# Designing a minibinder against a Streptomyces PIN domain protein

The target is a PIN domain-containing protein from Streptomyces.

Target sequence: MWRPFVGTTDRPDSVYLDTNCFVDWAQGTHCHREAESMLRAGRAGHVRLFTSTLTLAEARGTSASEHRLRIRTLLQEPYITLVDVTRRVGLLANDLTADRPKIKGADAVHLACACFAGAEVFMTRNFRDFSPGDTYKGVLLRTPFEFGGEGIFPESDIG

Starting binder: SEEEKALKKILNALKGLIKGTTEAVKKVLDEFPDEDKDKVQDLGILYDNKVMAKIAKLGKTSPKELKKDVKELKKEQKELKKELKQ

Predicted complex (target, then binder):
Amino acid sequence: MWRPFVGTTDRPDSVYLDTNCFVDWAQGTHCHREAESMLRAGRAGHVRLFTSTLTLAEARGTSASEHRLRIRTLLQEPYITLVDVTRRVGLLANDLTADRPKIKGADAVHLACACFAGAEVFMTRNFRDFSPGDTYKGVLLRTPFEFGGEGIFPESDIG
Amino acid sequence: SEEEKALKKILNALKGLIKGTTEAVKKVLDEFPDEDKDKVQDLGILYDNKVMAKIAKLGKTSPKELKKDVKELKKEQKELKKELKQ
Repeated sequence: MWRPFVGTTDRPDSVYLDTNCFVDWAQGTHCHREAESMLRAGRAGHVRLFTSTLTLAEARGTSASEHRLRIRTLLQEPYITLVDVTRRVGLLANDLTADRPKIKGADAVHLACACFAGAEVFMTRNFRDFSPGDTYKGVLLRTPFEFGGEGIFPESDIG
Repeated sequence: SEEEKALKKILNALKGLIKGTTEAVKKVLDEFPDEDKDKVQDLGILYDNKVMAKIAKLGKTSPKELKKDVKELKKEQKELKKELKQ
């Protein structure tokens, strides 16, 4: 009988969203539909969502204050777990950069947070520094995607 | 089994398509780091999502149908690579 390989499901148990996922969602640009799909799935309890306190700092990069406020408000929701950037996270990020020099700075911290939280998937559209399809310490790196069966979530808080 | 062997070959082909597209996107981004970065990444993401959708169907769709999908994805990858060079 066929068995799914690790990370071949479009219904993961947990997903870490990097900062761009929230920026895309707030701005309605790029992968906003994928980000919104994942956020709805998390709110509905189908997937555990992670990000980090670094996302709070980075989300200031939006050009409109209304988008920044939307992201800050969203990150207060109980269905999104924010991983603190601790000394242990910093040490893990340093190790990740030593193994993969292209993954450094904020990128390494985000991935370290995902690893520390035990996330199944790390969702990013940053092709330059990450290689979608690869696995780091049990975390699958993927480009933004819609949670499987995305059309089954009713309106929720959508106008 | 024969079906398991076929699915494994298809999975490897699909992973190869993702890897090939990732390398193509990285090459363009390295060559033109400041211009059209978001557009180039968006094109790569669109393609990768198509490939990942087929990976998610392994074991749910016949190997024959998936092999046809791989053929179509290979054609689309070639078109994408041409588009990225523009």

All structures and binding outcomes here are computer predictions, drawn from a model's assessment of the interface, and none is measured.

## 1. What does K26L do in the first helix?

K26L makes the binder less likely to bind, by the model. Leucine replaces a charged side chain with a greasy one, but neither design docks convincingly, so no contact explains the drop. The starting design stays as the parent.

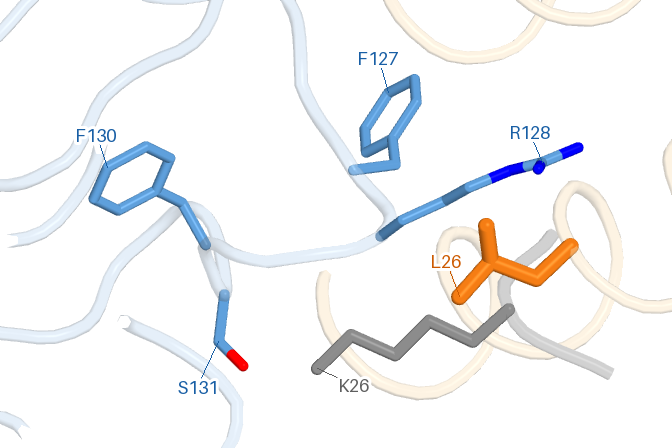
K26L near target F127, R128, F130 and S131, with the old side chain gray, the new one orange and target residues blue. Dashes in these pictures mark polar contacts in a single prediction; only those that persist from model to model count as bonds in the text.

## 2. How does Q41D fare in the second helix?

The model finds this candidate less likely to bind. Aspartate is shorter than glutamine, negatively charged and less suited to helices, though without a reliable pose the cause is unknown. The parent stays.

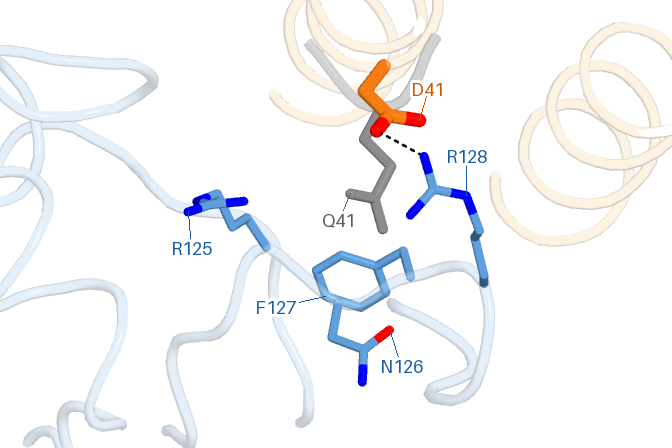
Q41D near target R125, N126, F127 and R128.

## 3. What comes of pairing L11V with M52P?

Together they lower the predicted chance of binding and are dropped. Valine shortens a side chain in helix 1, and proline could kink helix 2. The pose remains uncertain, and neither mutation can be singled out.

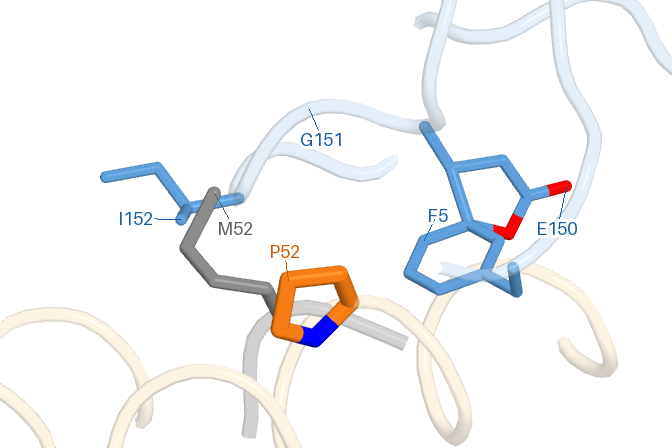
M52P near target F5, E150, G151 and I152, with the old binder laid onto the new pose.

## 4. What about L7Q with K37I?

By the model, binding is about as likely as before. Helix 1 gains a polar group and helix 2 loses a charge, but there is still no dependable interface. Neither mutation is kept.

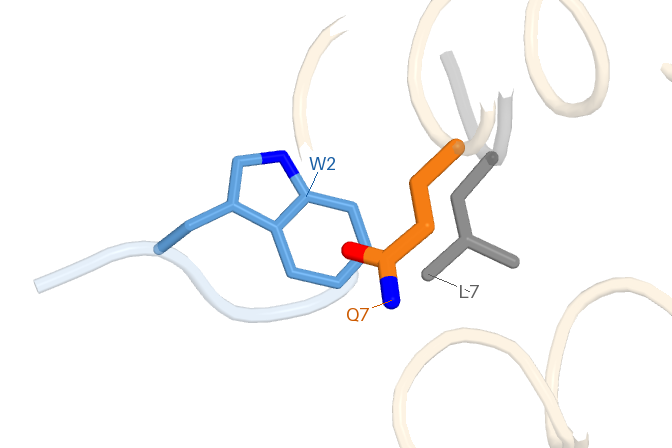
L7Q beside target W2.

## 5. Where do L11G and D42F lead?

This candidate is predicted to be less likely to bind, so the parent stands. Glycine may loosen helix 1, while phenylalanine replaces an acid in helix 2 with a greasy ring. With no trustworthy pose, either could be responsible.

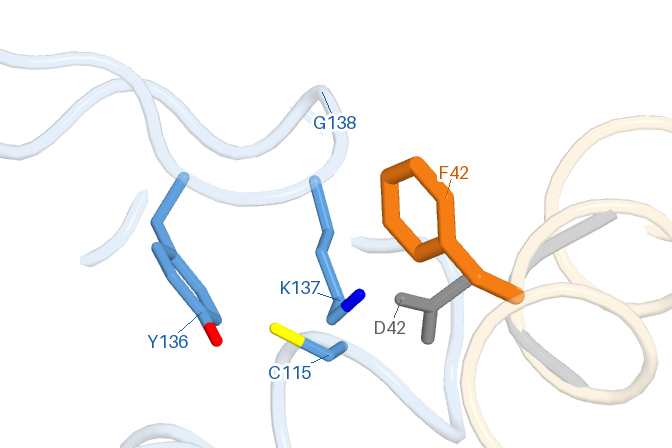
D42F near target C115, Y136, K137 and G138, with the old binder laid onto the new pose.

## 6. Does I45V make a difference?

I45V makes binding more likely in the model and becomes the parent. The binder now has a credible pose, with V45 in helix 2 nestled against target C31, F127, T143 and P144. Valine is one carbon smaller than isoleucine, which may let the helix settle against this largely nonpolar patch.

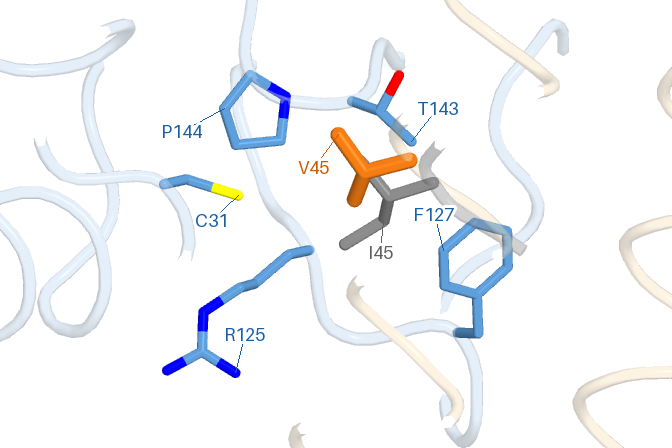
I45V among target C31, R125, F127, T143 and P144.

## 7. How does helix 1 respond to K8P?

The predicted chance of binding hardly moves, and K8P is not kept. Lysine and proline both lean against target W2. Proline usually disturbs a helix, but may cost little this near the start of the chain.

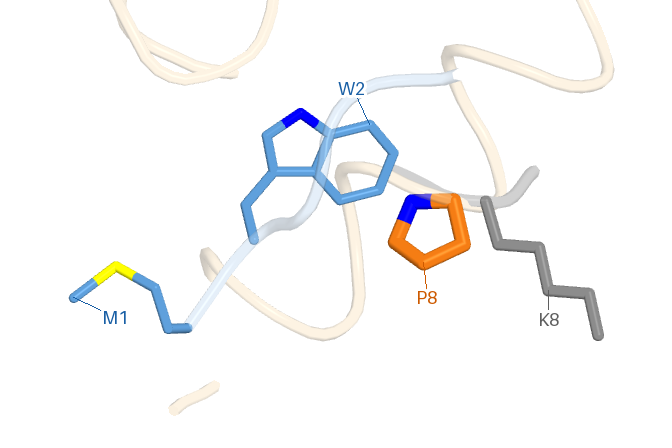
K8P beside target M1 and W2.

## 8. What happens with K26S?

The model rates K26S less likely to bind, and the parent stays. Binder K26 rests against target F127 and hydrogen bonds to the backbone of F127, R128 and F130. Serine only grazes target K102, F127 and R128, and binder N49 also loses its hydrogen bond to target T143. Lysine's long reach and charged tip seem to suit the backbone oxygens of this loop.

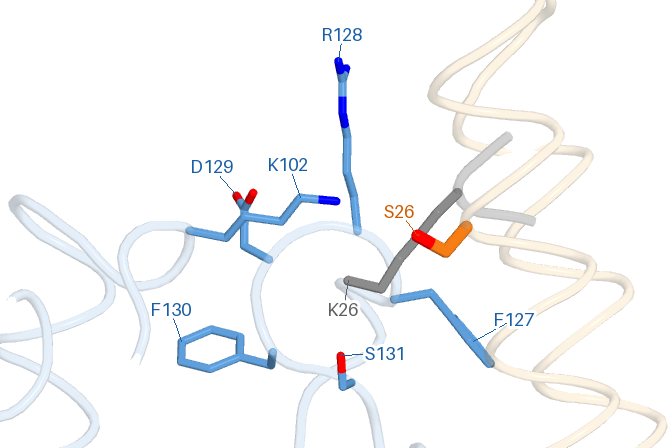
K26S near target K102 and the loop from F127 to S131.

## 9. What does M52F change?

With M52F, the design is far more likely to bind, by the model, and it takes over as parent. Both side chains, in helix 2, lie against target R142. Elsewhere, binder K26 gains contact with target S131, and binder D48 loses contact with target F127. The helices may sit a little differently, but these small shifts do not explain so large a gain.

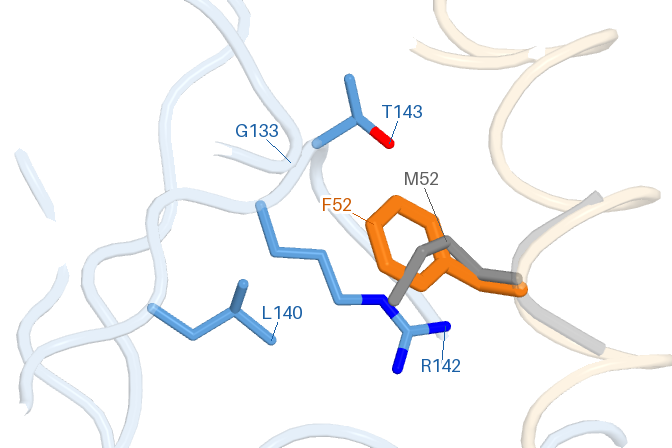
M52F near target G133, L140, R142 and T143.

## 10. What is the effect of V45I on this parent?

Restoring isoleucine leaves the binder far less likely to bind in the model, so valine stays. I45 keeps valine's current neighbors, target C31, R125, T143 and P144, and adds F127. Binder T22 also meets target P132. But binder K26 loses its hydrogen bonds to the backbone of target F127 and R128, forming one with S131 instead. The extra carbon probably shifts the binder enough to disturb that grip, so an added contact need not mean a better fit.

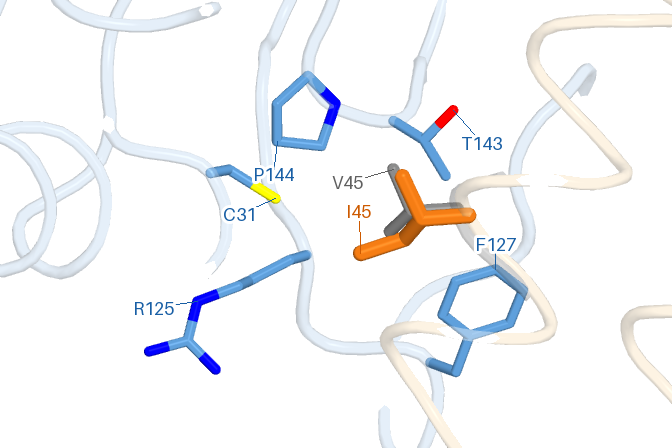
V45I among target C31, R125, F127, T143 and P144.

## 11. How do P33D and D42G fare together?

Binding becomes far less likely, the model predicts, and both are discarded. Binder P33, in the loop between helices, has no lasting target contact, while D42 touches and hydrogen bonds to target H30. The candidate has no reliable pose at all. Glycine removes the H30 partner and may weaken helix 2, but losing proline could also loosen the loop.

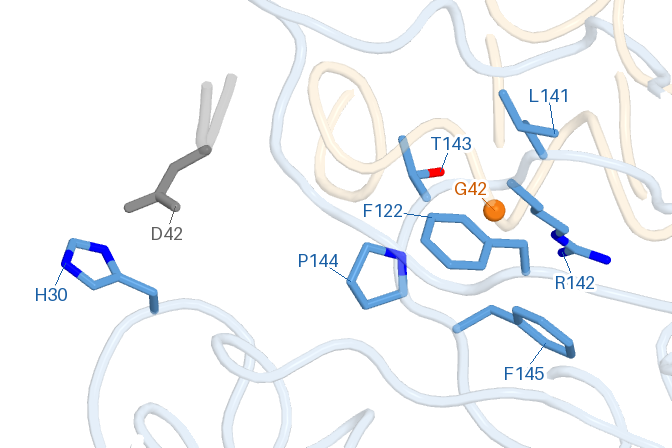
D42G near target H30, F122 and L141 through F145, with the candidate laid onto the parent's pose.

## 12. What do L11Y and D48Q bring?

This pair is more likely to bind, by the model, and forms the new parent. Binder L11 touches only target F5, whereas tyrosine also reaches W2 and T8. In helix 2, Q48 keeps aspartate's contact with target T143 and adds F127. Both larger side chains cover more aromatic surface on the target, so either could contribute.

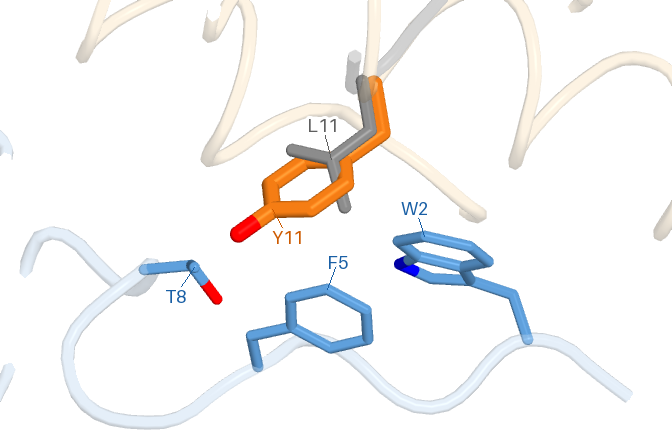
L11Y beside target W2, F5 and T8.

## 13. What does Q48D do on its own?

Reverting this position lowers the modelled chance of binding, so Q48 stays. Aspartate still touches target T143 but loses F127. Glutamine therefore helps in this setting, probably because a longer, neutral side chain suits the neighboring ring. Tyrosine's share of the earlier gain remains unknown.

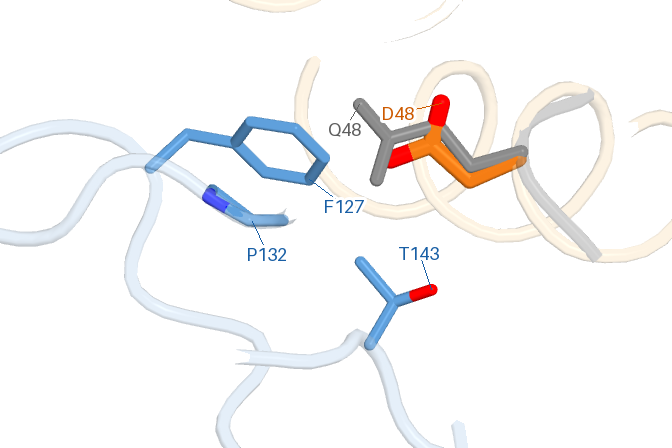
Q48D near target F127, P132 and T143.

## 14. What follows from E35K and K37E?

The model judges this candidate more likely to bind, and both mutations carry forward. Binder position 35, in the loop, makes no consistent target contact either way. Neither does K37, but E37 in helix 2 forms a salt bridge with target R128. Meanwhile, binder L29 loses its contact with target F127 and its backbone hydrogen bond to R128. Replacing a positive charge near arginine plausibly helps, though E35K may contribute too.

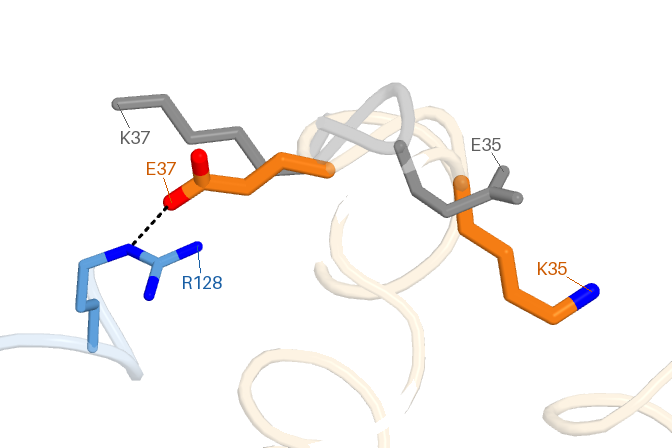
K37E and E35K, shown with target R128.

## 15. How does E37T compare?

Predicted binding is about equally likely, and E37 stays. Threonine trades the salt bridge for a hydrogen bond to target R128, and binder Q41 gains contact with target N126. A neutral polar partner for the arginine appears to serve as well as an acid.

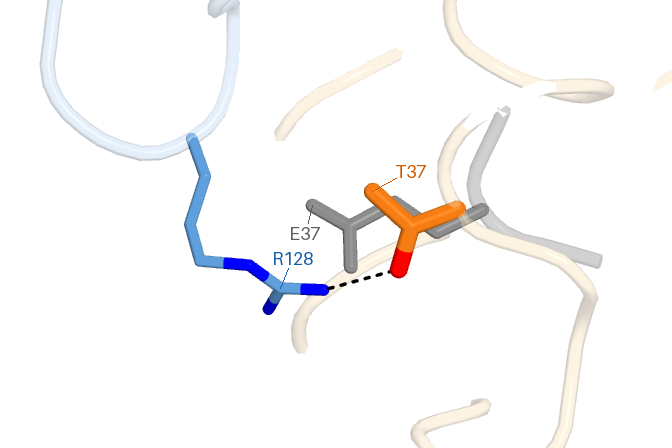
E37T beside target R128.

## 16. What happens when Y11F joins G44I?

The resulting candidate is far less likely to bind, according to the model, and is set aside. Binder Y11 currently touches target W2 and F5, while phenylalanine touches F5 and T8. In helix 2, G44 only brushes target F127, but isoleucine presses against it.

Binder T22 loses its F127 contact and its hydrogen bond to the backbone of target P132. Binder Q41 switches its hydrogen bond from the F127 backbone to target R125. New contacts from binder V45 to target F127 and from L58 to W2 do not compensate. Crowding around F127 is a plausible cause, but the missing tyrosine hydroxyl cannot be excluded.

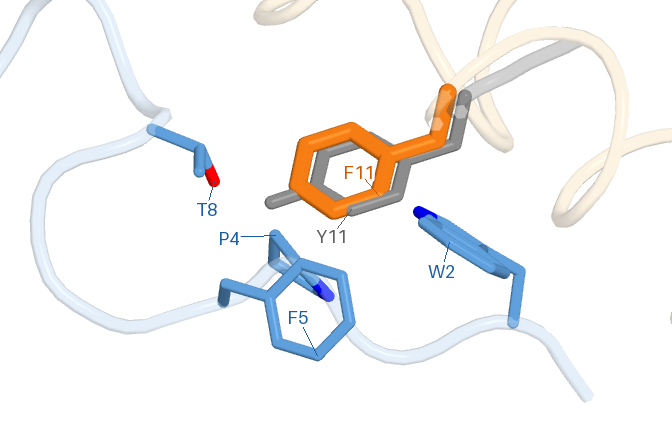
Y11F beside target W2, P4, F5 and T8.

## 17. What does F52E do?

F52E leaves the modelled chance of binding essentially unchanged and is not kept. Glutamate lies against target R142, as phenylalanine does. Binder K15 gains a hydrogen bond to the backbone of target G133 and L29 regains F127, while binder I55 loses target T8. A ring is apparently not required here. Aromatic and acidic side chains may each suit arginine in their own way.

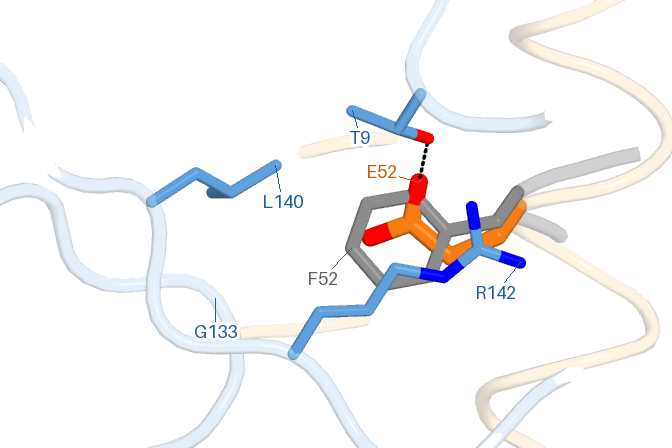
F52E near target T9, G133, L140 and R142.

## What this target wants from a binder

The best design is candidate 14, carrying L11Y, E35K, K37E, I45V, D48Q and M52F. By the model, it is far more likely to bind than the start and has a well-defined interface.

Final binder: SEEEKALKKIYNALKGLIKGTTEAVKKVLDEFPDKDEDKVQDLGVLYQNKVFAKIAKLGKTSPKELKKDVKELKKEQKELKKELKQ

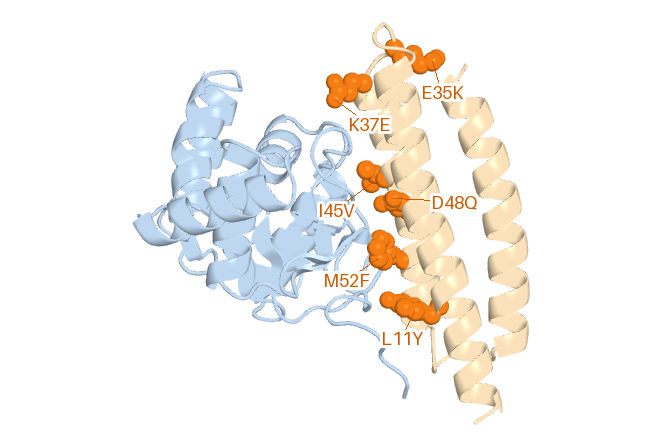
The final complex, with the target pale blue, the binder pale orange and side chains that differ from the start as orange spheres.

The predictions favor a close fit around target F127, which binder T22, V25, K26, Q41 and Q48 surround. They prefer a long lysine at 26 to bond with the loop's backbone, glutamine over aspartate at 48, and a compact valine at 45 against target C31, T143 and P144.

Around that core, target R128 accepts glutamate or threonine at binder position 37, and target R142 accepts phenylalanine or glutamate at 52. Other modelled contacts have no individual test: binder D38 and D42 engage target H30, D38 pairs with target R125, and N49 hydrogen bonds to target T143 and P144. At the far end, binder Y11 covers target W2 and F5.

The predictions argue against shortening K26 to serine or enlarging V45 to isoleucine. Bulk at 44 and glycine at 42 also look risky, although each is tested only alongside another mutation.